Scientist: A tyrosine sits among the helices at this site on our target, an Enterococcus death-on-curing family toxin from a type II toxin-antitoxin system.

The target is: MVEEYNYIDIEHAIKTHDMLLEKTGGLSGIKEKGLLDSSLYHIQNDVYYPTFEEKITHLMFSIAKNHAFMDGNKRTSISLGAYFLLINGYPSWIVSKFIIDMEDLILLLVEDILSKEQFGEFLALIISENPIPDKLQLLLINSLAELQKREKERN

The starting minibinder, 65 residues long, is: RRYIPGPEAMIELIDSVVEDAEEAKALREEYNARYDAIVDSDLSKEEKDRKLVELIFDYFFLIPR

Folding the sequences together gives this model.
Amino acid sequence: MVEEYNYIDIEHAIKTHDMLLEKTGGLSGIKEKGLLDSSLYHIQNDVYYPTFEEKITHLMFSIAKNHAFMDGNKRTSISLGAYFLLINGYPSWIVSKFIIDMEDLILLLVEDILSKEQFGEFLALIISENPIPDKLQLLLINSLAELQKREKERN
Amino acid sequence: RRYIPGPEAMIELIDSVVEDAEEAKALREEYNARYDAIVDSDLSKEEKDRKLVELIFDYFFLIPR
């Protein structure tokens, strides 16, 4: 028996992005609507994305990395992830923690400091309220240190 | 097993982000009323689910980010 989830409508995805940029500025508009449509459609395929965790991981990865929008792809990725959680029954405290925790994690993903698989491991722990094992805590600390080093070298 | 969540997640969200007690009460009452209207309607299950997702979206911008 196949598990069914509630999926994001493309018009809601676009409106989410537009509302974020209206609030903060930046170049509005969708650069590649086809890429957004593809991301929203592909996660519905249980053969490639059998669990909710794999679906939300790919959703956020593809939006943040594929640049479907002119600006705000990272922030839109986080907002759509939060929306996906909410429409699938995750409680408010998980959604709020997710938004906070994803700010650094999505940046580490976009900078290629974390792999997609590693990003997904952290995401799965956050939404399941499981503690982060010592090994992953060390990975996170080292990853943030690497990000800080890169930012200093850019100056 | 896929079901649109009950109102609890959004009610909790309203309580967590809306500081003014009178505003929070008004929003909870509004949300519950709209939720009940959809559930109690004569619409098909598919149409009810679509409307409940739309209802959630109407309140989604309350998330502080």
């Amino acid at each position: 028996m196949v598990e069914e989830y509630n999926y994001i409508d493309i018009e809601h995805a676009i409106k989410t992005h537009d509302m974020l940029l209206e609030k903060t500025g930046g170049l509005s508009g969708i650069k590649e609507k086809g890429l957004l449509d593809s991301s929203l459609y592909h996660i519905q395929n249980d053969v490639y994305y059998p669990t909710f965790e794999e679906k939300i991981t790919h959703l956020m990865f593809s939006i943040a990395k594929n640049h479907a929008f002119m600006d705000g792809n990272k922030r839109t990725s986080i907002s759509l992830g939060a929306y996906f959680l909410l429409i699938n029954g995750y409680p408010s405290w998980i959604v709020s923690k997710f938004i906070i925790d994803m700010e650094d994690l999505i940046l580490l993903l976009v900078e290629d400091i974390l792999s997609k698989e590693q990003f997904g491991e952290f995401l799965a722990l956050i939404i399941s309220e499981n503690p982060i094992p010592d090994k992953l805590q060390l990975l996170l600390i080292n990853s943030l240190a690497e990000l800080q080093k890169r930012e200093k070298e850019r100056n | 097993r896929r079901y649109i969540p009950g109102p609890e997640a959004m009610i909790e969200l309203i309580d967590s982000v809306v500081e003014d007690a009178e505003e929070a009460k008004a929003l909870r009452e509004e949300y519950n009323a709209r939720y009940d209207a959809i559930v109690d309607s004569d619409l098909s299950k598919e149409e009810k689910d679509r409307k409940l997702v739309e209802l959630i979206f109407d309140y989604f911008f309350l998330i502080p980010r």

Colleague: Every structure and outcome here is computed for the binding interface, not measured. Edits always refer to the binder, and each step is compared with the template, the best design so far.

Scientist: Does Y3E, in the N-terminal loop, reduce affinity for the target?

Colleague: No, predicted affinity stays about level. Neither version docks convincingly, so trading a ring for an acid tells us little. The starting design remains the template.

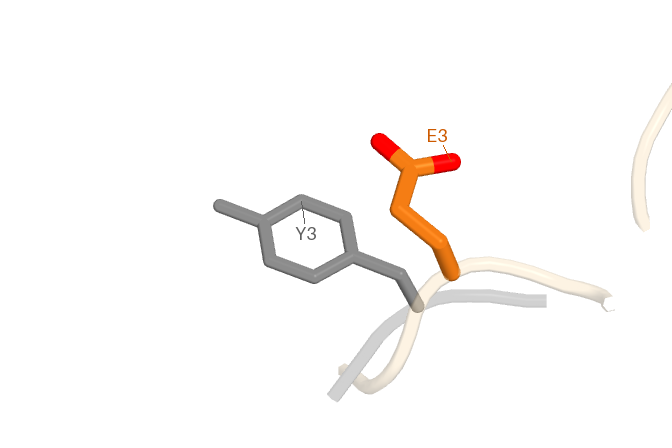
Binder edit Y3E, with the old side chain gray and the new one orange; target residues, blue in close-ups, are too distant to appear. Only one of the repeated predictions is pictured each time, with dashes for its possible hydrogen bonds; some don't hold up in repeat predictions, and the text doesn't count them.

Scientist: Do P5R, E12Y and V53A together favour or disfavour binding?

Colleague: They disfavour it in the prediction and are dropped. They span the loop, helix 1 and helix 3, and with no reliable placement before or after, contacts cannot explain the loss.

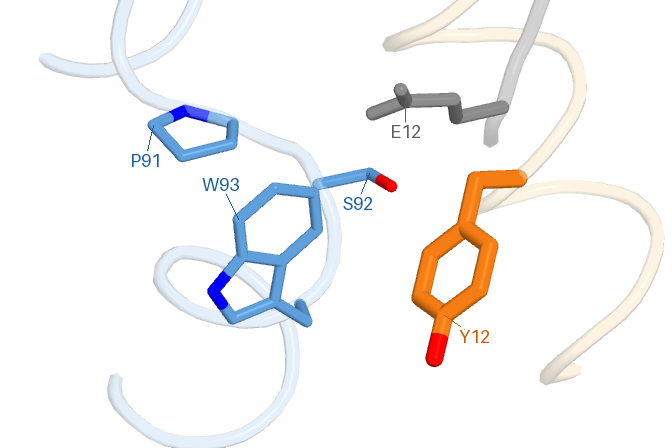
E12Y with target P91, S92 and W93.

Scientist: Estimate whether F60I, in helix 3, improves, impairs or maintains binding.

Colleague: It likely maintains it, by the prediction. Docking is uncertain with either hydrophobic side chain, and the template keeps F60.

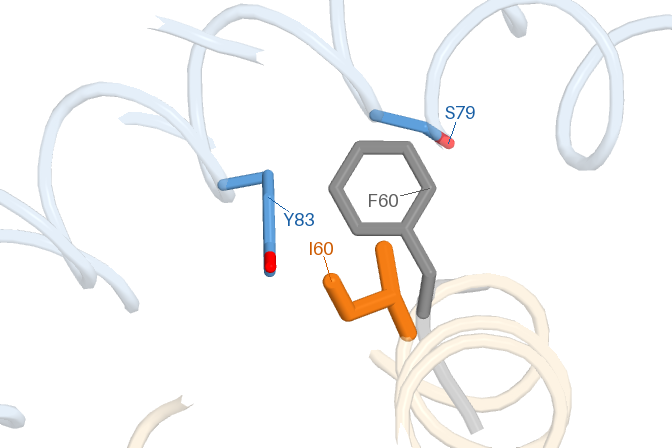
F60I with target S79 and Y83, the old binder laid onto the new pose.

Scientist: How does L13M, in helix 1, affect the thermodynamic favourability of binding?

Colleague: It is predicted to go up. The binder now takes a credible position, with M13 against target S92. Methionine is longer and more flexible than leucine, which may help it settle there. L13M enters the template.

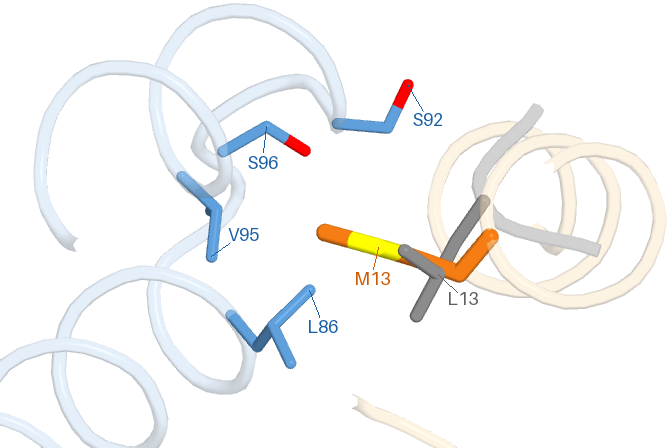
L13M with target L86, S92, V95 and S96.

Scientist: Do P5F, F57Y and I63F reduce affinity?

Colleague: Yes, predicted affinity falls sharply. In the template, P5 rests against target G89, F57 lies against target H12, K15 and Y83, and I63 grazes target L86 and I99. The variant has no dependable placement. All three edits add bulk, so crowding is plausible, but none can be singled out. They are discarded.

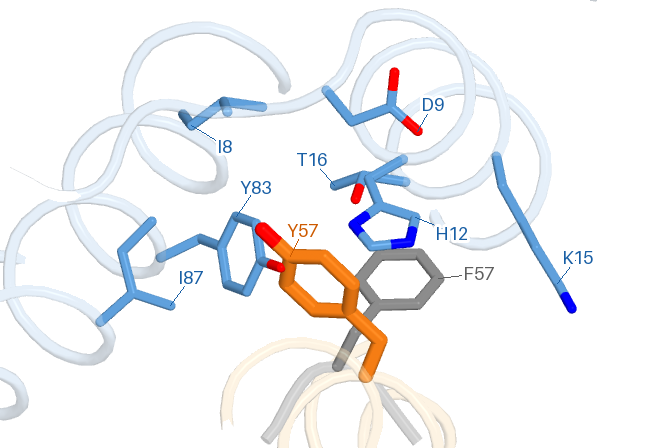
F57Y with target H12, K15, T16 and Y83, the variant laid onto the earlier design's pose.

Scientist: Comment on whether P64T, in the C-terminal loop, favours binding.

Colleague: It is predicted to make little difference. Threonine meets target I99 more fully than proline, and the binder shifts. Its Y3 gains target I87, E54 gains target H12, and D58 forms a salt bridge with target K15. However, V53 leaves target N6 and I56 leaves target I87. The changes may cancel out, and P64 stays.

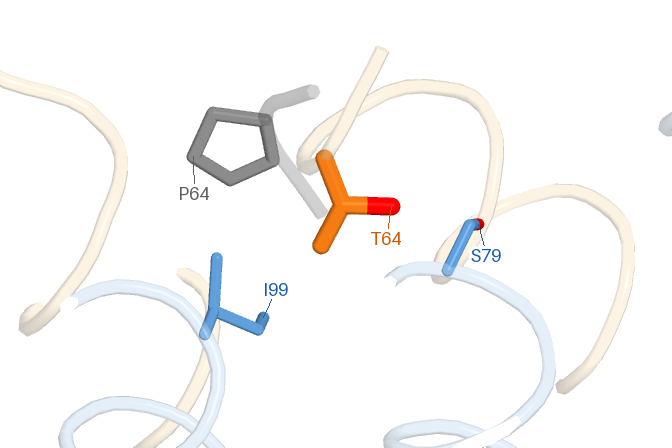
P64T with target S79 and I99.

Scientist: Would R1F with R2H improve, impair or maintain binding?

Colleague: The pair likely impairs it severely, according to the prediction. R1 hydrogen-bonds to the backbone of target N88, while R2 brushes target E3 and E4. With rings replacing both arginines, docking becomes unreliable. Losing that bond or the positive charge near acidic residues could be responsible. Neither edit is kept.

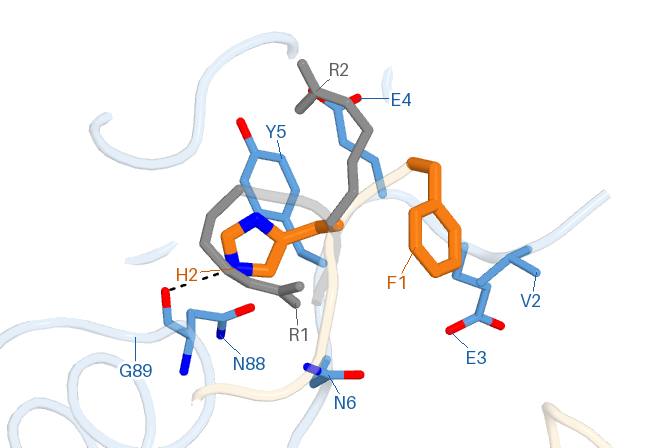
R1F and R2H with target E3, E4, N88 and G89.

Scientist: What happens to the favourability of binding with F57H, in helix 3?

Colleague: The computed favourability goes down. Phenylalanine lies against target H12, K15 and Y83, whereas histidine leaves the binder without a clear position. Its smaller, more polar ring probably covers those rings and the lysine's hydrocarbon stem less well. F57 stays.

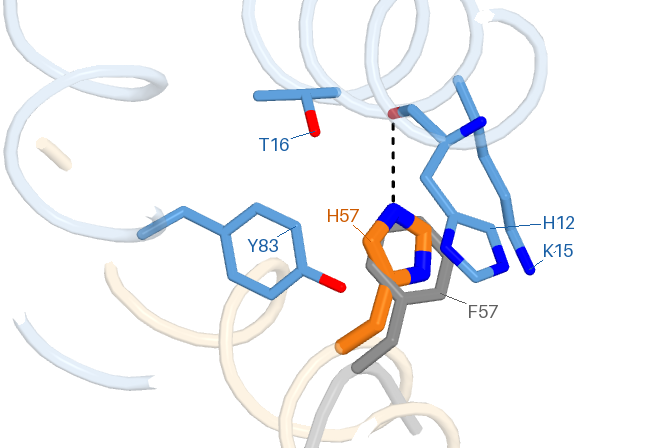
F57H with target H12, K15, T16 and Y83.

Scientist: Does E12A, in helix 1, reduce affinity?

Colleague: Yes, it lowers predicted affinity. Glutamate hydrogen-bonds to target S92, which alanine only skims. Binder I63 gains contact with target I99, apparently too little to compensate. The template is unchanged.

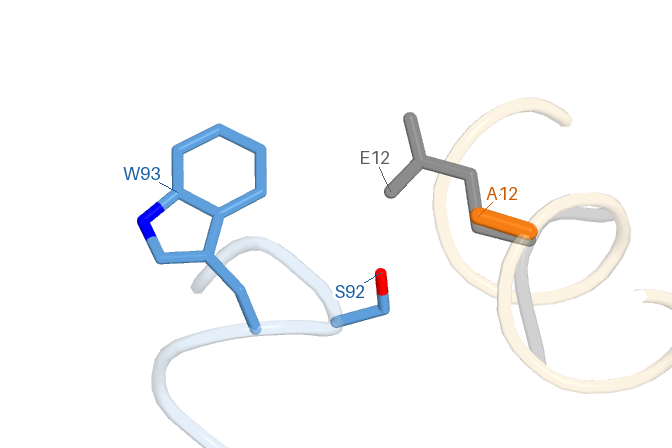
E12A with target S92 and W93.

Scientist: Do R2Q and I56L favour or disfavour binding?

Colleague: They favour it in the model. Neutral Q2 rests against target Y5, where arginine only brushed target E3 and E4. L56, in helix 3, keeps isoleucine's hydrophobic partners, target L86 and I87. Binder A9 gains contact with target P91 and a backbone hydrogen bond to target S92, and M10 reaches target L86, although E12 loses its hydrogen bond. Both edits join the template and share the credit.

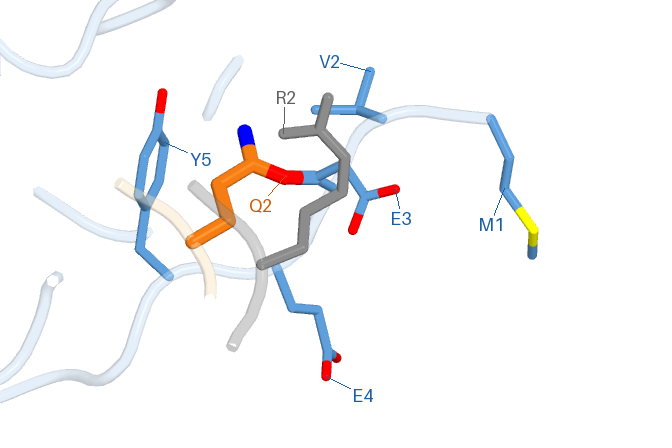
R2Q with target E3, E4 and Y5.

Scientist: What is your estimate for M13L with F61M?

Colleague: Binding is predicted to be badly impaired. M13 touches target S92, and F61, in helix 3, covers target T16 and M19. The variant no longer docks convincingly. Undoing the helpful L13M is a suspect, but so is losing the broad ring at 61. Both edits are rejected.

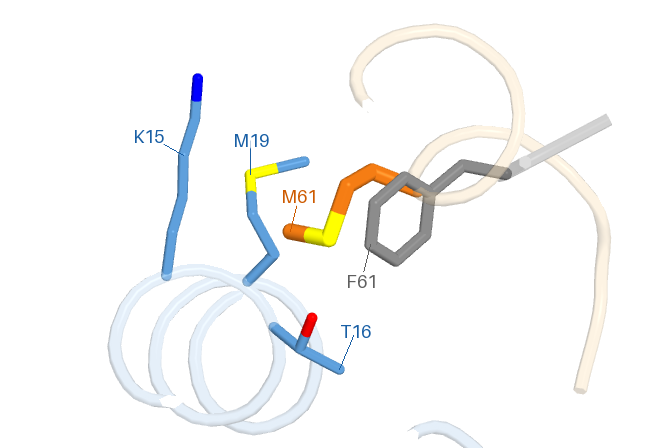
F61M with target K15, T16 and M19.

Scientist: How does E12D affect the favourability of binding?

Colleague: It drops steeply in the prediction. E12 has no consistent partner in this template, while aspartate just reaches target S92 and the binder shifts. Those contacts don't explain so large a loss. Aspartate suits helices less well, but that would not account for alanine's result. E12 stays.

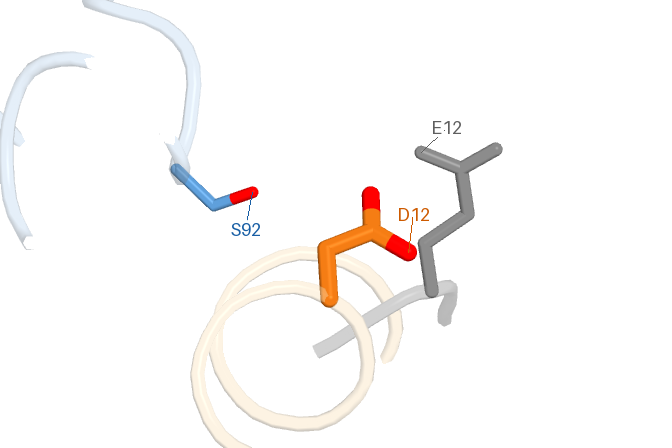
E12D with target S92.

Scientist: Do M13L, F61M and L62A reduce affinity?

Colleague: Yes, by a large predicted margin. M13 against target S92 and F61 against target T16 and M19 again give way to uncertain docking. L62, in helix 3, has no lasting target contact, and shortening it does not rescue the other two edits. None is carried forward.

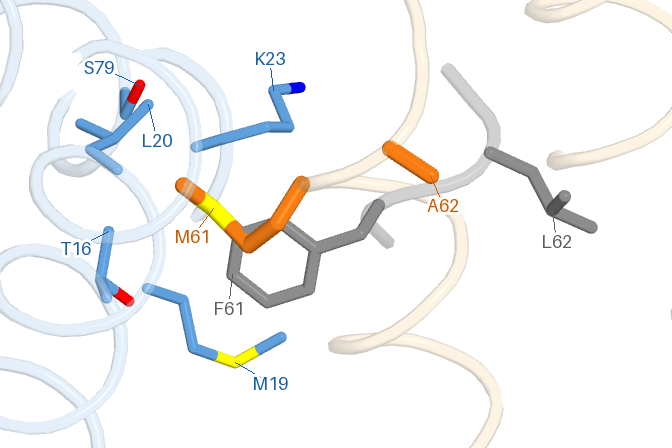
F61M and L62A with target T16, M19, L20, K23 and S79.

Scientist: Comment on F57H in the current template.

Colleague: It is predicted to disfavour binding strongly. Phenylalanine still meets target H12, K15 and Y83, and histidine again leaves no trustworthy placement. Seeing this in two templates supports a need for a nonpolar ring, so F57 remains.

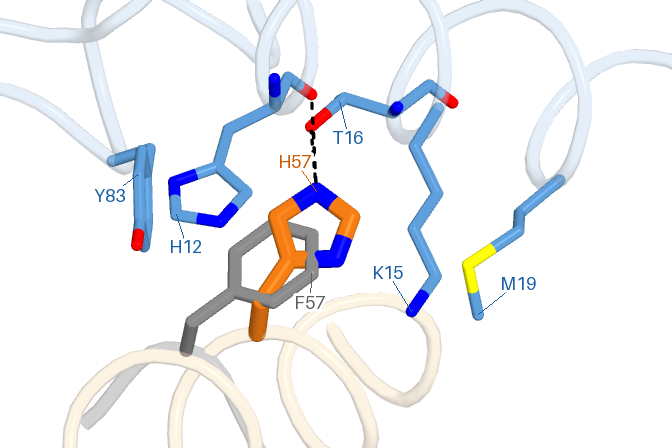
F57H with target H12, K15, T16, M19 and Y83.

Scientist: Estimate the effect of I4V, A9P and R65Q.

Colleague: They likely improve binding, going by the prediction. At the C-terminus, R65 touches target I99 but lies near the similarly charged target R75. Q65 keeps I99, adds target L20 and hydrogen-bonds to target S79, plausibly relieving repulsion too. P9 preserves alanine's contact with target P91 and backbone bond to target S92. V4 gives up isoleucine's light touch on target N6 and I87, and binder M10 and I63 both leave target L86. Q65 offers the clearest rationale, but it isn't tested alone. All three enter the template.

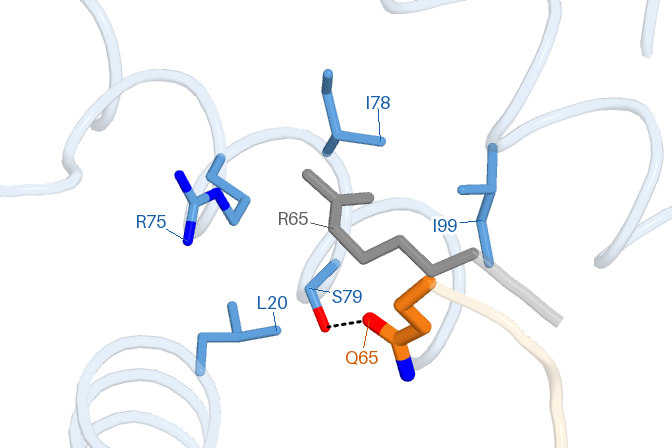
R65Q with target L20, R75, S79 and I99.

Scientist: How is the favourability of binding affected by D49L, in helix 3?

Colleague: It goes up in the prediction. Leucine, like aspartate, only grazes target N6, so the visible changes lie elsewhere. Binder R1 trades its contact and hydrogen bond with target Y90 for a backbone-to-backbone bond with target E4. Q2 now lies against target E4 and hydrogen-bonds to target N6. Removing a charge may let the two N-terminal segments settle together. D49L is kept.

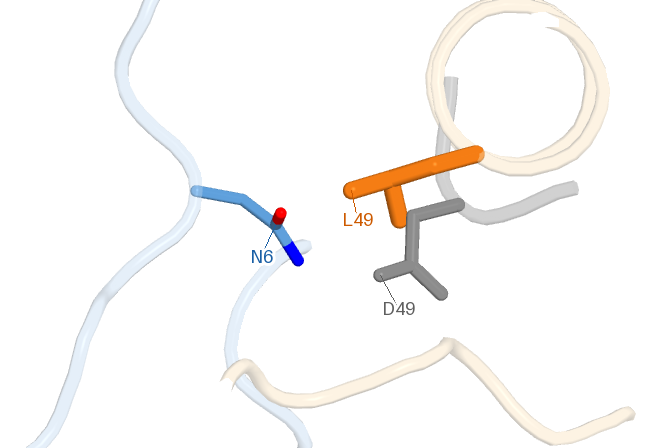
D49L with target N6.

Scientist: Which design is best overall?

Colleague: The one carrying R2Q, I4V, A9P, L13M, D49L, I56L and R65Q. It is predicted to bind far better than the start, with a confidently modelled interface.

Its sequence is: RQYVPGPEPMIEMIDSVVEDAEEAKALREEYNARYDAIVDSDLSKEEKLRKLVELLFDYFFLIPQ

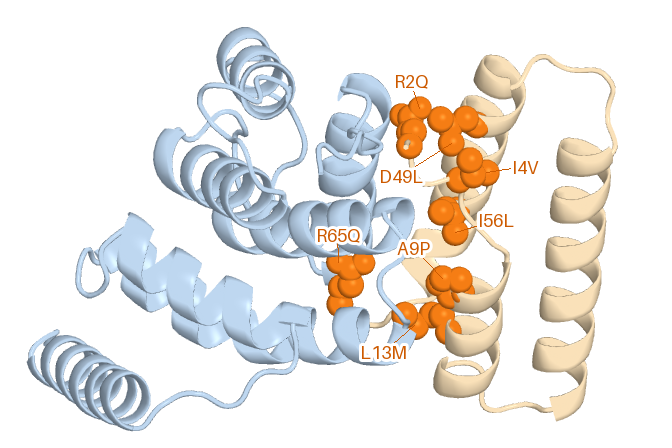
The final complex, with the target pale blue, the binder pale orange and side chains that differ from the start as orange spheres.

Scientist: So what does this target want from a binder?

Colleague: The predictions favour a largely hydrophobic face on helix 3. Binder F57 covers target H12, K15 and Y83; F60 meets target A82 and Y83; and F61 spans target T16, M19 and L20. Of these rings, F57 has the most direct support. Aliphatic V53 and L56 share target I87, with L56 also reaching target L86, while E54 lies against target H12.

Around that face, they favour flexible methionine at 13 against target S92 and V95, and leucine over aspartate at 49. Neutral, polar glutamines suit both ends, with Q2 bonding to target N6 and Q65 to target S79. The backbones of binder R1 and Y3 bond to target E4 and N6, and Y3 also covers target I87, N88 and G89.

They argue against histidine at 57, alanine or aspartate at 12, rings at both 1 and 2, and M13L combined with F61M. Positive charge near target R75 is probably best avoided too.